The target is a PhoU domain-containing protein from Desulfosporosinus: MGAFRTSGYDKVLMNLPVMTIELAEAVQKQISLAIETLANKAITQDWEQCDDIIDQMRDNIINRCLYIMSLQQLRSQDLRWILGFQRIAQELERVADYACDITELSDLKPDRNWFEDVLQMAKHLLEMMEYTVNVLKGEKEYTEDLADQDDLLDEAYHRLKTALAKGNLTKSDEGQLGISILVARTLERMGDHIVNVAETLFYIKTGKKRLDAEIS

The starting design is a 64-residue minibinder: MTPEERAQLEIDLKKLRELSREAALEGVPIAVSKYRVEVYLPGEKREEALRVVEEVFAEVKAQQ

Co-folded model of the target and the binder:
């Protein structure tokens, strides 16, 4: 048998990236809503139900992986495919968990008057997620620029921490900065997981963990 | 590429065309067929196989 299997087994394998794209789109929507919650305290959302849906989608992918690994038609080259999409599903669920945390932190700051860096981080994170979804859908090519974009989140987070440490803010500003730092840390962690998704997708495609493959 | 490897690639490309048409008709994103190529036909086979996937998806879209 050449590189491709019978249509039935092939469809079972192909179901993993289909399910993963659907999960990624659901997570992208959840991030968008969480970021709207930063700007708007009146948005009503059942975040517990949304989180349960994302968990179910992730679990369905994991169960599909286990099912495929039980089949007699399984080839060793199928394992990179299976384990890679399983890893992506886990990373995407982590991003969704952090999106829920953003809404909880937003409730601790009812005036929704965020420092500029927080709003810029949120916008940047959404752009990173959109890019990554487009790579997953085959509409864009993966580049290492995404890791550089994640560094921008780190830099913004460090600027906010530095502002707090210097202590030249009013008492009102200090309270606002504290919650802003917690949100910024959450956004930065989300960026790390988005980069992990893109790197795992590159690994699925090439068998390499990095573009240049020169890392010891 | 040896003549034997080329002959096998032609068989694989014919099967890929069939599978890609089924995927496109079912509304599966083109990326899914491209992942199939990346994993199962890497290296020097990749570029030709990706062109097959792109051709098939374009053909199905034109018929809709």
């Amino acid at each position: 048998m050449g590189a491709f299997r019978t249509s039935g087994y092939d469809k079972v394998l192909m179901n993993l990236p289909v399910m993963t794209i659907e999960l990624a789109e659901a997570v992208q929507k959840q991030i968008s809503l969480a970021i709207e919650t930063l700007a708007n305290k009146a948005i009503t959302q059942d975040w517990e139900q949304c989180d349960d849906i994302i968990d179910q989608m992730r679990d369905n992918i994991i169960n599909r992986c286990l099912y495929i690994m039980s089949l007699q038609q399984l080839r060793s080259q199928d394992l990179r495919w299976i384990l890679g999409f399983q890893r992506i599903a886990q990373e995407l669920e982590r991003v969704a968990d952090y999106a829920c945390d953003i809404t909880e932190l937003s409730d601790l700051k009812p005036d929704r008057n965020w420092f500029e860096d927080v709003l810029q981080m949120a916008k940047h994170l959404l752009e990173m997620m959109e890019y990554t979804v487009n790579v997953l859908k085959g509409e864009k090519e993966y580049t290492e620029d995404l890791a550089d974009q994640d560094d921008l989140l780190d830099e913004a987070y460090h600027r906010l921490k530095t502002a707090l440490a210097k202590g030249n803010l009013t008492k009102s500003d200090e309270g606002q900065l504290g919650i802003s730092i917690l949100v910024a840390r959450t956004l930065e962690r989300m960026g790390d997981h988005i980069v992990n998704v893109a790197e795992t997708l590159f690994y699925i495609k090439t068998g390499k963990k990095r573009l240049d493959a020169e890392i010891s | 590429m040896t003549p034997e490897e080329r002959a096998q690639l032609e068989i694989d490309l014919k099967k890929l065309r069939e599978l890609s048409r089924e995927a496109a008709l079912e509304g599966v994103p083109i990326a899914v067929s491209k992942y199939r190529v990346e994993v199962y036909l890497p290296g020097e086979k990749r570029e030709e196989a990706l062109r097959v996937v792109e051709e098939v998806f374009a053909e199905v879209k034109a018929q809709q």

The site combines the target's N-terminal loop, including Phe4, with a helical surface where Met14, Val18 and Trp81 lie among charged residues. The binder faces it with two helices and adjoining loops. All structures and binding changes here are computed, not measured. Each round edits the working design, the best variant so far.

In round 1, E26W leaves the binder far weaker in prediction. The binder's Glu26, in helix 1, has no steady partner on the target, so lost contacts do not explain the result.

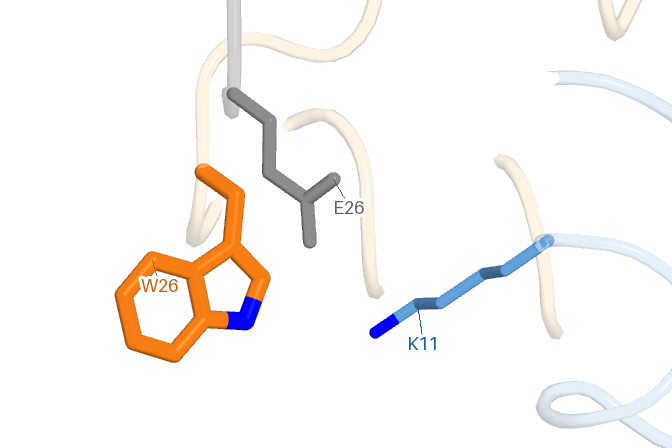
E26W overlaid on the earlier pose near target Lys11, with the old side chain gray, the new one orange and the target blue. Throughout, dashed lines are the polar contacts of just the one model drawn; a bond that most other predictions lack is treated as absent in the text.

In round 2, D12I makes for a much worse predicted binder. Asp12 in binder helix 1 lies against target Gly2, Ala3 and Phe4 and hydrogen-bonds to the Ala3 backbone. An isoleucine side chain cannot form that bond, which may account for the decline.

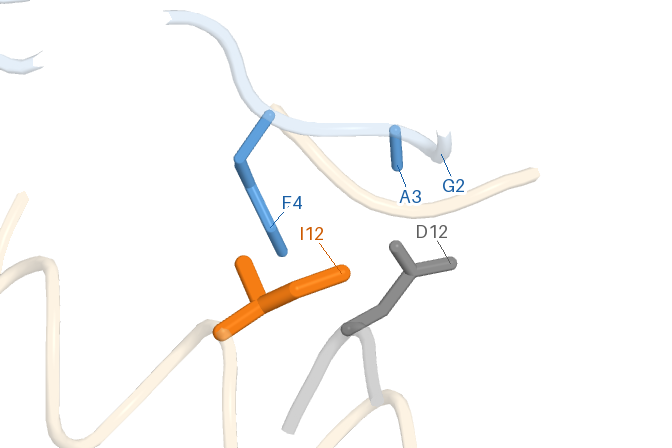
D12I on the earlier pose, beside target Gly2, Ala3 and Phe4.

Round 3 tries L41Y, and predicted affinity falls steeply. The binder's Leu41, in the loop after helix 2, rests on target Ala3 and Phe4. The variant cannot be placed reliably, but a broad ring may fit poorly here.

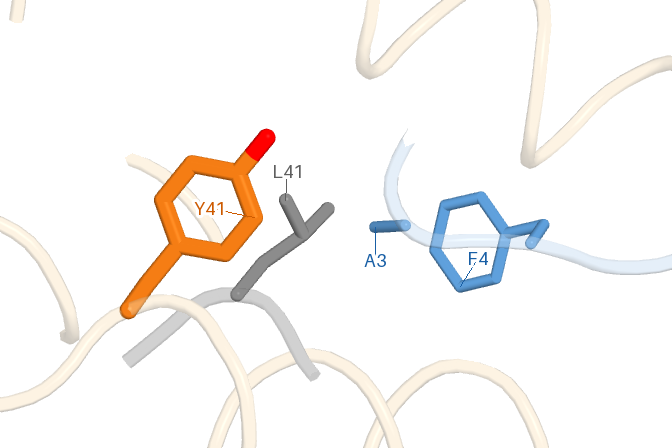
L41Y on the earlier pose, beside target Ala3 and Phe4.

Following E38S in round 4, the modelled complex is far less stable. Glu38 in binder helix 2 lies against target Lys205. Serine is short and neutral, so it plausibly gives up both reach and charge attraction.

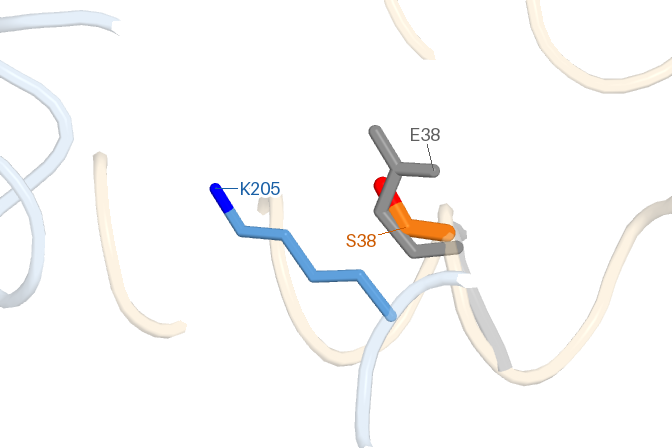
E38S on the earlier pose, near target Lys205.

Round 5 pairs E22D with L41E, and per the model, binding moves downward. Glu22 in binder helix 1 only grazes target Lys11, and aspartate shortens it. Glutamate at binder position 41 puts a charge where leucine meets nonpolar side chains. Either edit could be responsible.

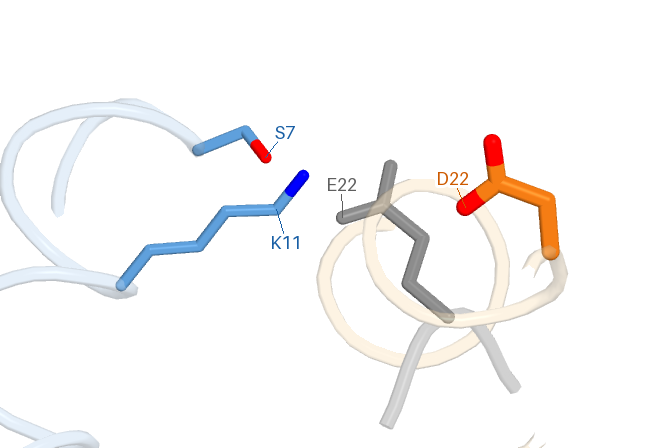
E22D on the earlier pose, near target Ser7 and Lys11.

For round 6's variant, V28I with E38A, binding is expected to deteriorate. The binder's loop residue Val28 touches target Val18, and isoleucine adds bulk there, while alanine removes the acid beside target Lys205. Their effects cannot be separated, and the starting sequence remains the working design.

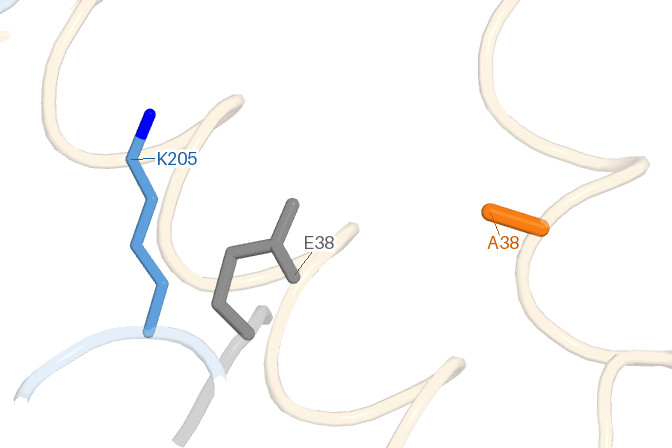
E38A on the earlier pose, near target Lys205.

In round 7, R36Y and Y40G together leave the binder stronger in prediction. Both sit in helix 2. The binder's Arg36 touches target Phe4 and Met14 and forms a salt bridge with Asp10. Tyrosine keeps those neighbours, adds target Leu13 and Trp81, and hydrogen-bonds to Arg5 and Asp10. A ring with a polar tip seems well suited to this mixed surface.

Glycine, meanwhile, gives up binder Tyr40's hold on target Arg75 and Asp78 and only skims Ala3 and Gln77. Elsewhere, binder Leu19 gains target Met14, while binder Pro29 loses target Ile21. This round alone cannot apportion the credit, and both edits enter the working design.

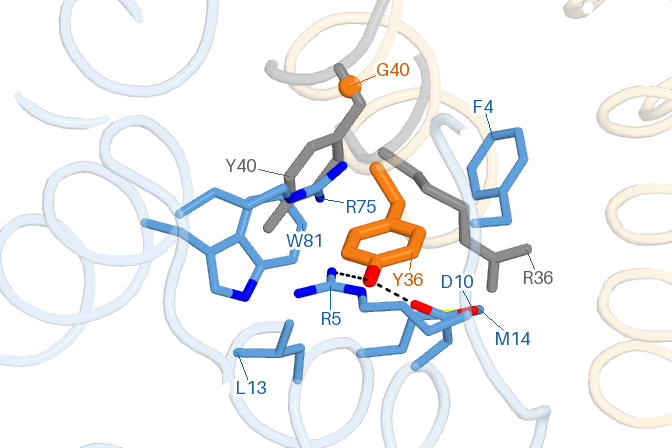
R36Y and Y40G among target Phe4, Arg5, Asp10, Leu13, Met14, Arg75 and Trp81.

In round 8, V32A makes for a worse binder in the model. Val32 in binder helix 2 covers a hydrophobic patch of target Met14, Pro17 and Val18. Alanine's lone methyl group probably covers it less well.

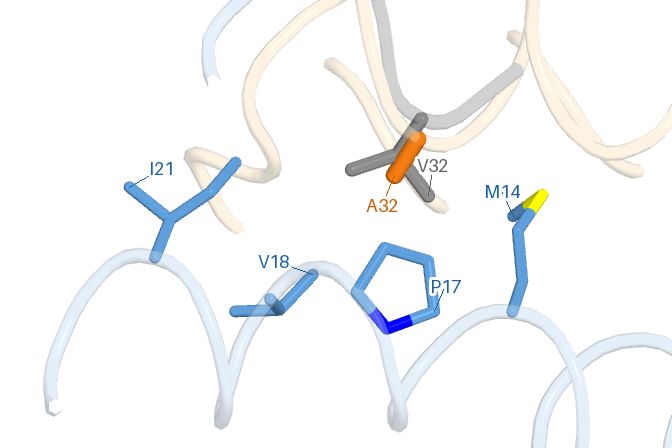
V32A beside target Met14, Pro17, Val18 and Ile21.

Round 9 tries L41F, and computed affinity drops far below that of the working design. Phenylalanine is nonpolar like leucine, yet it fares badly, as tyrosine does. This suggests that target Ala3 and Phe4 select for shape as well as hydrophobicity.

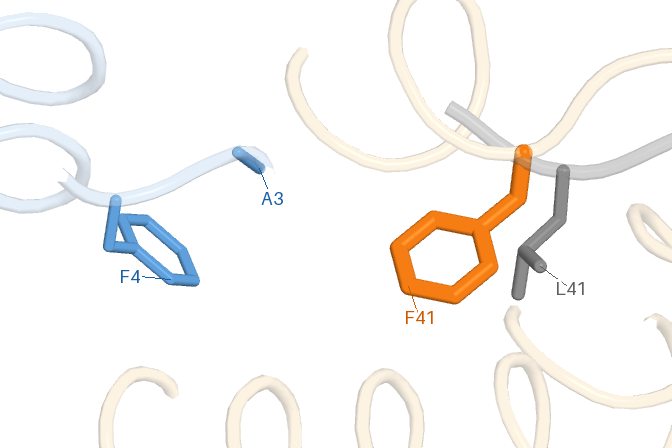
L41F beside target Ala3 and Phe4.

Following L19K and G40L in round 10, the complex is predicted to be much less stable. Leu19 in binder helix 1 touches target Asp10, Lys11 and Met14, so lysine may sacrifice nonpolar packing and meet a like charge. Leucine at binder position 40 adds bulk near polar groups it cannot bond with. Neither effect is isolated.

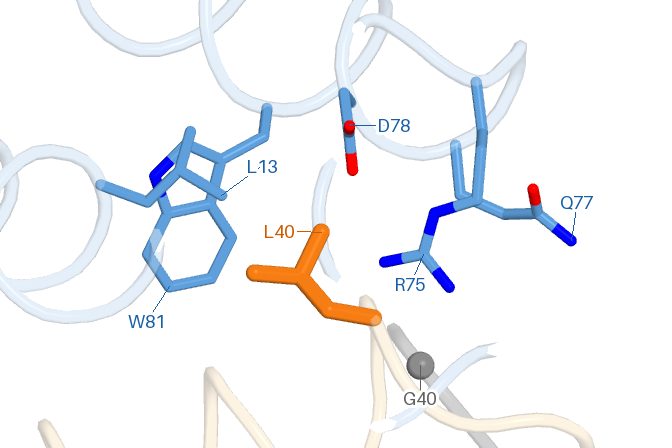
G40L among target Leu13, Arg75, Gln77, Asp78 and Trp81.

Per the model, binding after Y36F in round 11 moves sharply downward. The edit removes only the hydroxyl of binder Tyr36, a residue that hydrogen-bonds to target Arg5 and Asp10. Since the ring remains, the likely lesson is that packing needs polar bonding alongside it here.

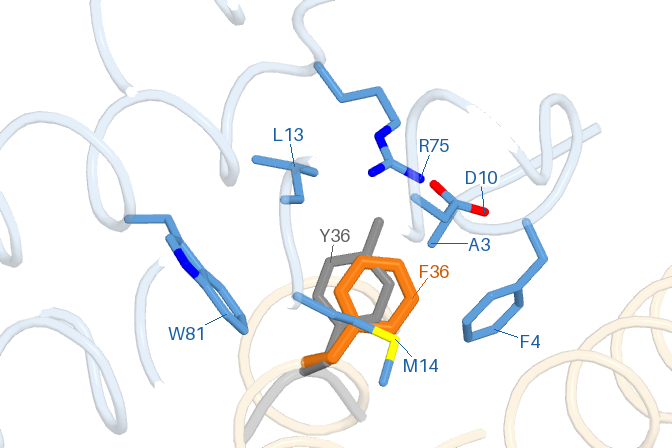
Y36F among target Phe4, Asp10, Leu13, Met14 and Trp81.

For the V32K variant of round 12, predicted binding deteriorates greatly. Lysine brings a long, charged side chain to valine's seat on target Met14, Pro17 and Val18. Taken with V32A, this points to a need for a nonpolar residue of moderate size.

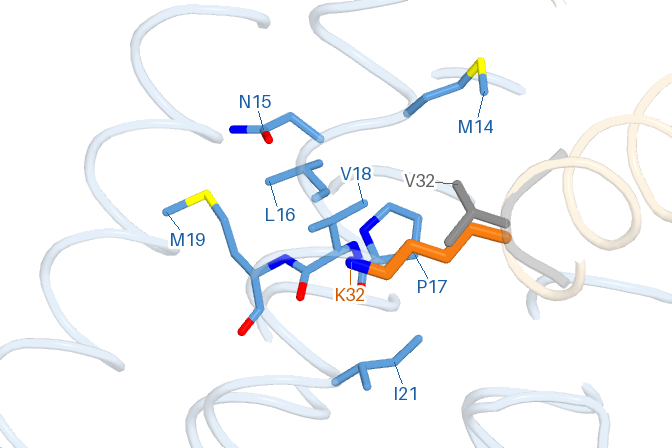
V32K on the earlier pose, near target Met14, Pro17, Val18 and Ile21.

In round 13, L19Y leaves the binder much weaker in the model. Leucine fits against target Asp10, Lys11 and Met14, where a rigid ring may be too large. The variant has no dependable placement to confirm this.

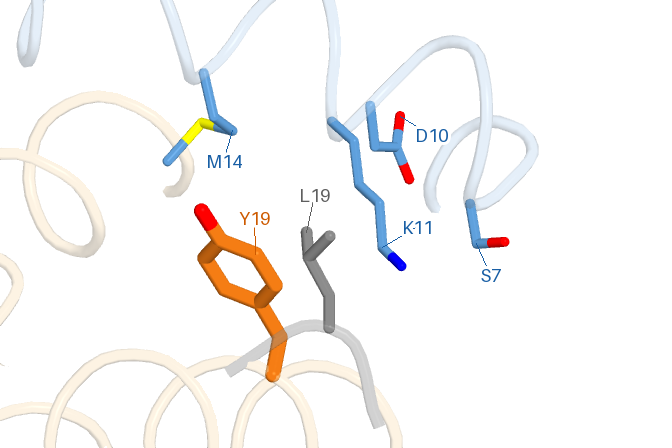
L19Y beside target Ser7, Asp10, Lys11 and Met14.

In round 14, G40Y makes for a better predicted binder and is carried forward. Where glycine hardly reaches the target, the restored tyrosine lies against target Arg75, Gln77 and Trp81 and hydrogen-bonds to Asp78, which probably explains the gain. Binder Tyr35 also shifts its backbone partners on the target, from Val135, Leu136 and Gly138 to Leu201. The working design now differs from the start only by R36Y, so that edit is favorable by itself, and round 7 apparently gains despite the glycine.

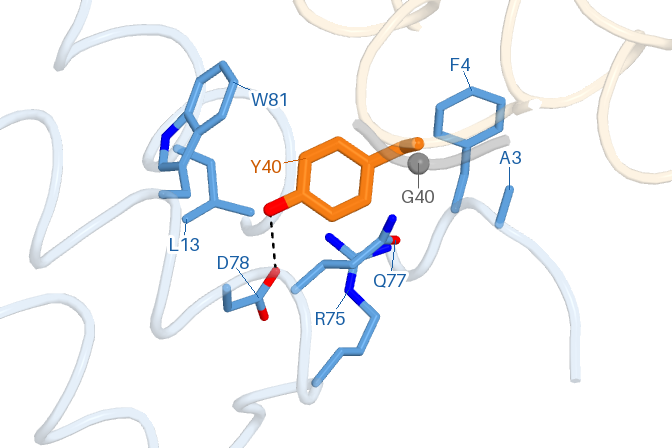
G40Y among target Arg75, Gln77, Asp78 and Trp81.

Round 15 combines E22Y with Y40D, and predicted affinity declines heavily. In the working design, binder Glu22 hydrogen-bonds to target Ser7 and forms a salt bridge with Lys11, a bridge tyrosine cannot make. Aspartate at binder position 40 removes the ring and may repel target Asp78. Either or both could matter.

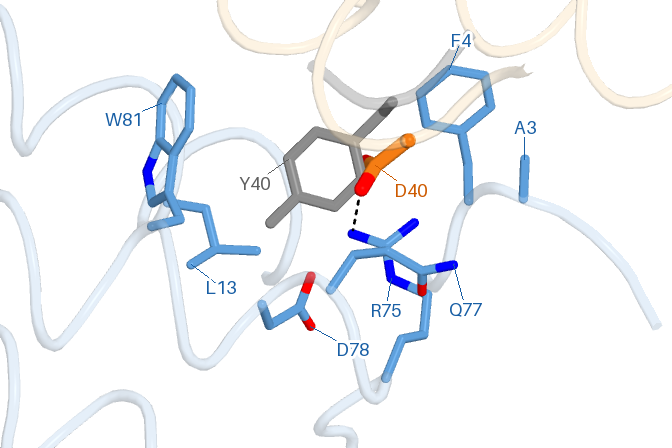
Y40D among target Arg75, Gln77, Asp78 and Trp81.

Following Y35L in round 16, the modelled complex is more stable. Tyr35 in binder helix 2 touches target Trp81, Phe85, Leu201, Ile204 and Lys205 and hydrogen-bonds to the Leu201 backbone. Leucine keeps only Trp81, Phe85 and Lys205, and other contacts lapse too, including the salt bridge from binder Glu38 to target Lys205. Leucine may sit more comfortably on the aromatic rings, but the contacts alone do not explain the gain. The edit joins the working design.

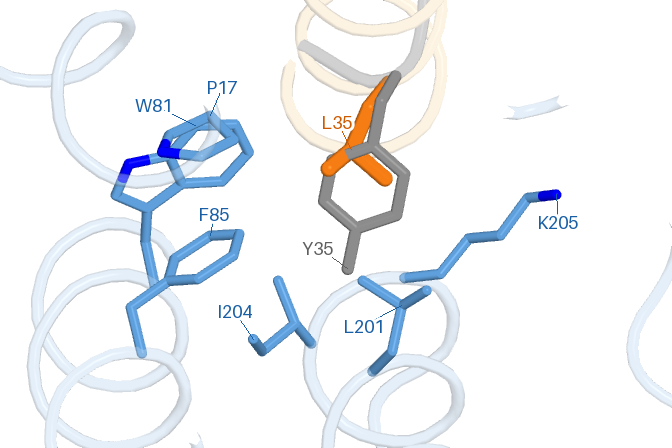
Y35L among target Pro17, Trp81, Phe85, Leu201, Ile204 and Lys205.

After D12S in round 17, modelled binding moves downward, and the edit is set aside. Serine holds none of aspartate's contacts with target Gly2, Ala3 and Phe4. Binder Gln8 and Lys15 also lose touch with that loop, while target Lys11 trades binder Glu26 for Glu22. Together with D12I, this suggests that aspartate helps secure the target's N-terminus.

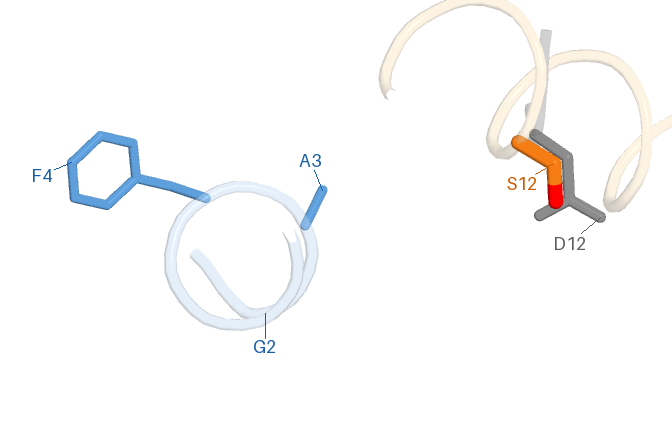
D12S beside target Gly2, Ala3 and Phe4.

The best design overall carries Y35L and R36Y, has a confidently modelled interface, and is predicted to bind far better than the start: MTPEERAQLEIDLKKLRELSREAALEGVPIAVSKLYVEVYLPGEKREEALRVVEEVFAEVKAQQ

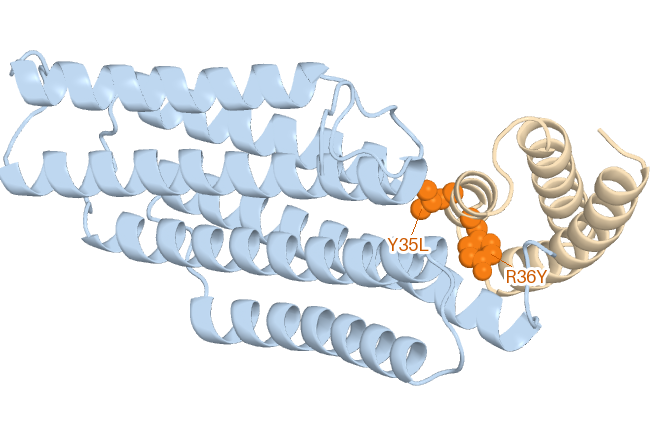
The final complex, with the target pale blue, the binder pale orange and the Y35L and R36Y side chains as orange spheres.

Against this target, the predictions favor a binder whose helix 2 presents tyrosines at 36 and 40, each touching target Trp81 and bonding to a target acid, Asp10 and Asp78 respectively. Around them they favor aliphatic binder residues: valine at 32 and leucine at 19 near target Met14, leucine at 35 on target Trp81 and Phe85, and leucine at 41 on target Phe4. They also favor keeping the binder's Asp12, Glu26 and Glu38.

Most rejected variants have no reliable modelled placement, so the reasons remain inferences. Even so, the single edits argue against aromatic rings at binder positions 19, 26 and 41, alanine or lysine at 32, isoleucine or serine at 12, serine at 38, glycine at 40, and removal of the hydroxyl at 36.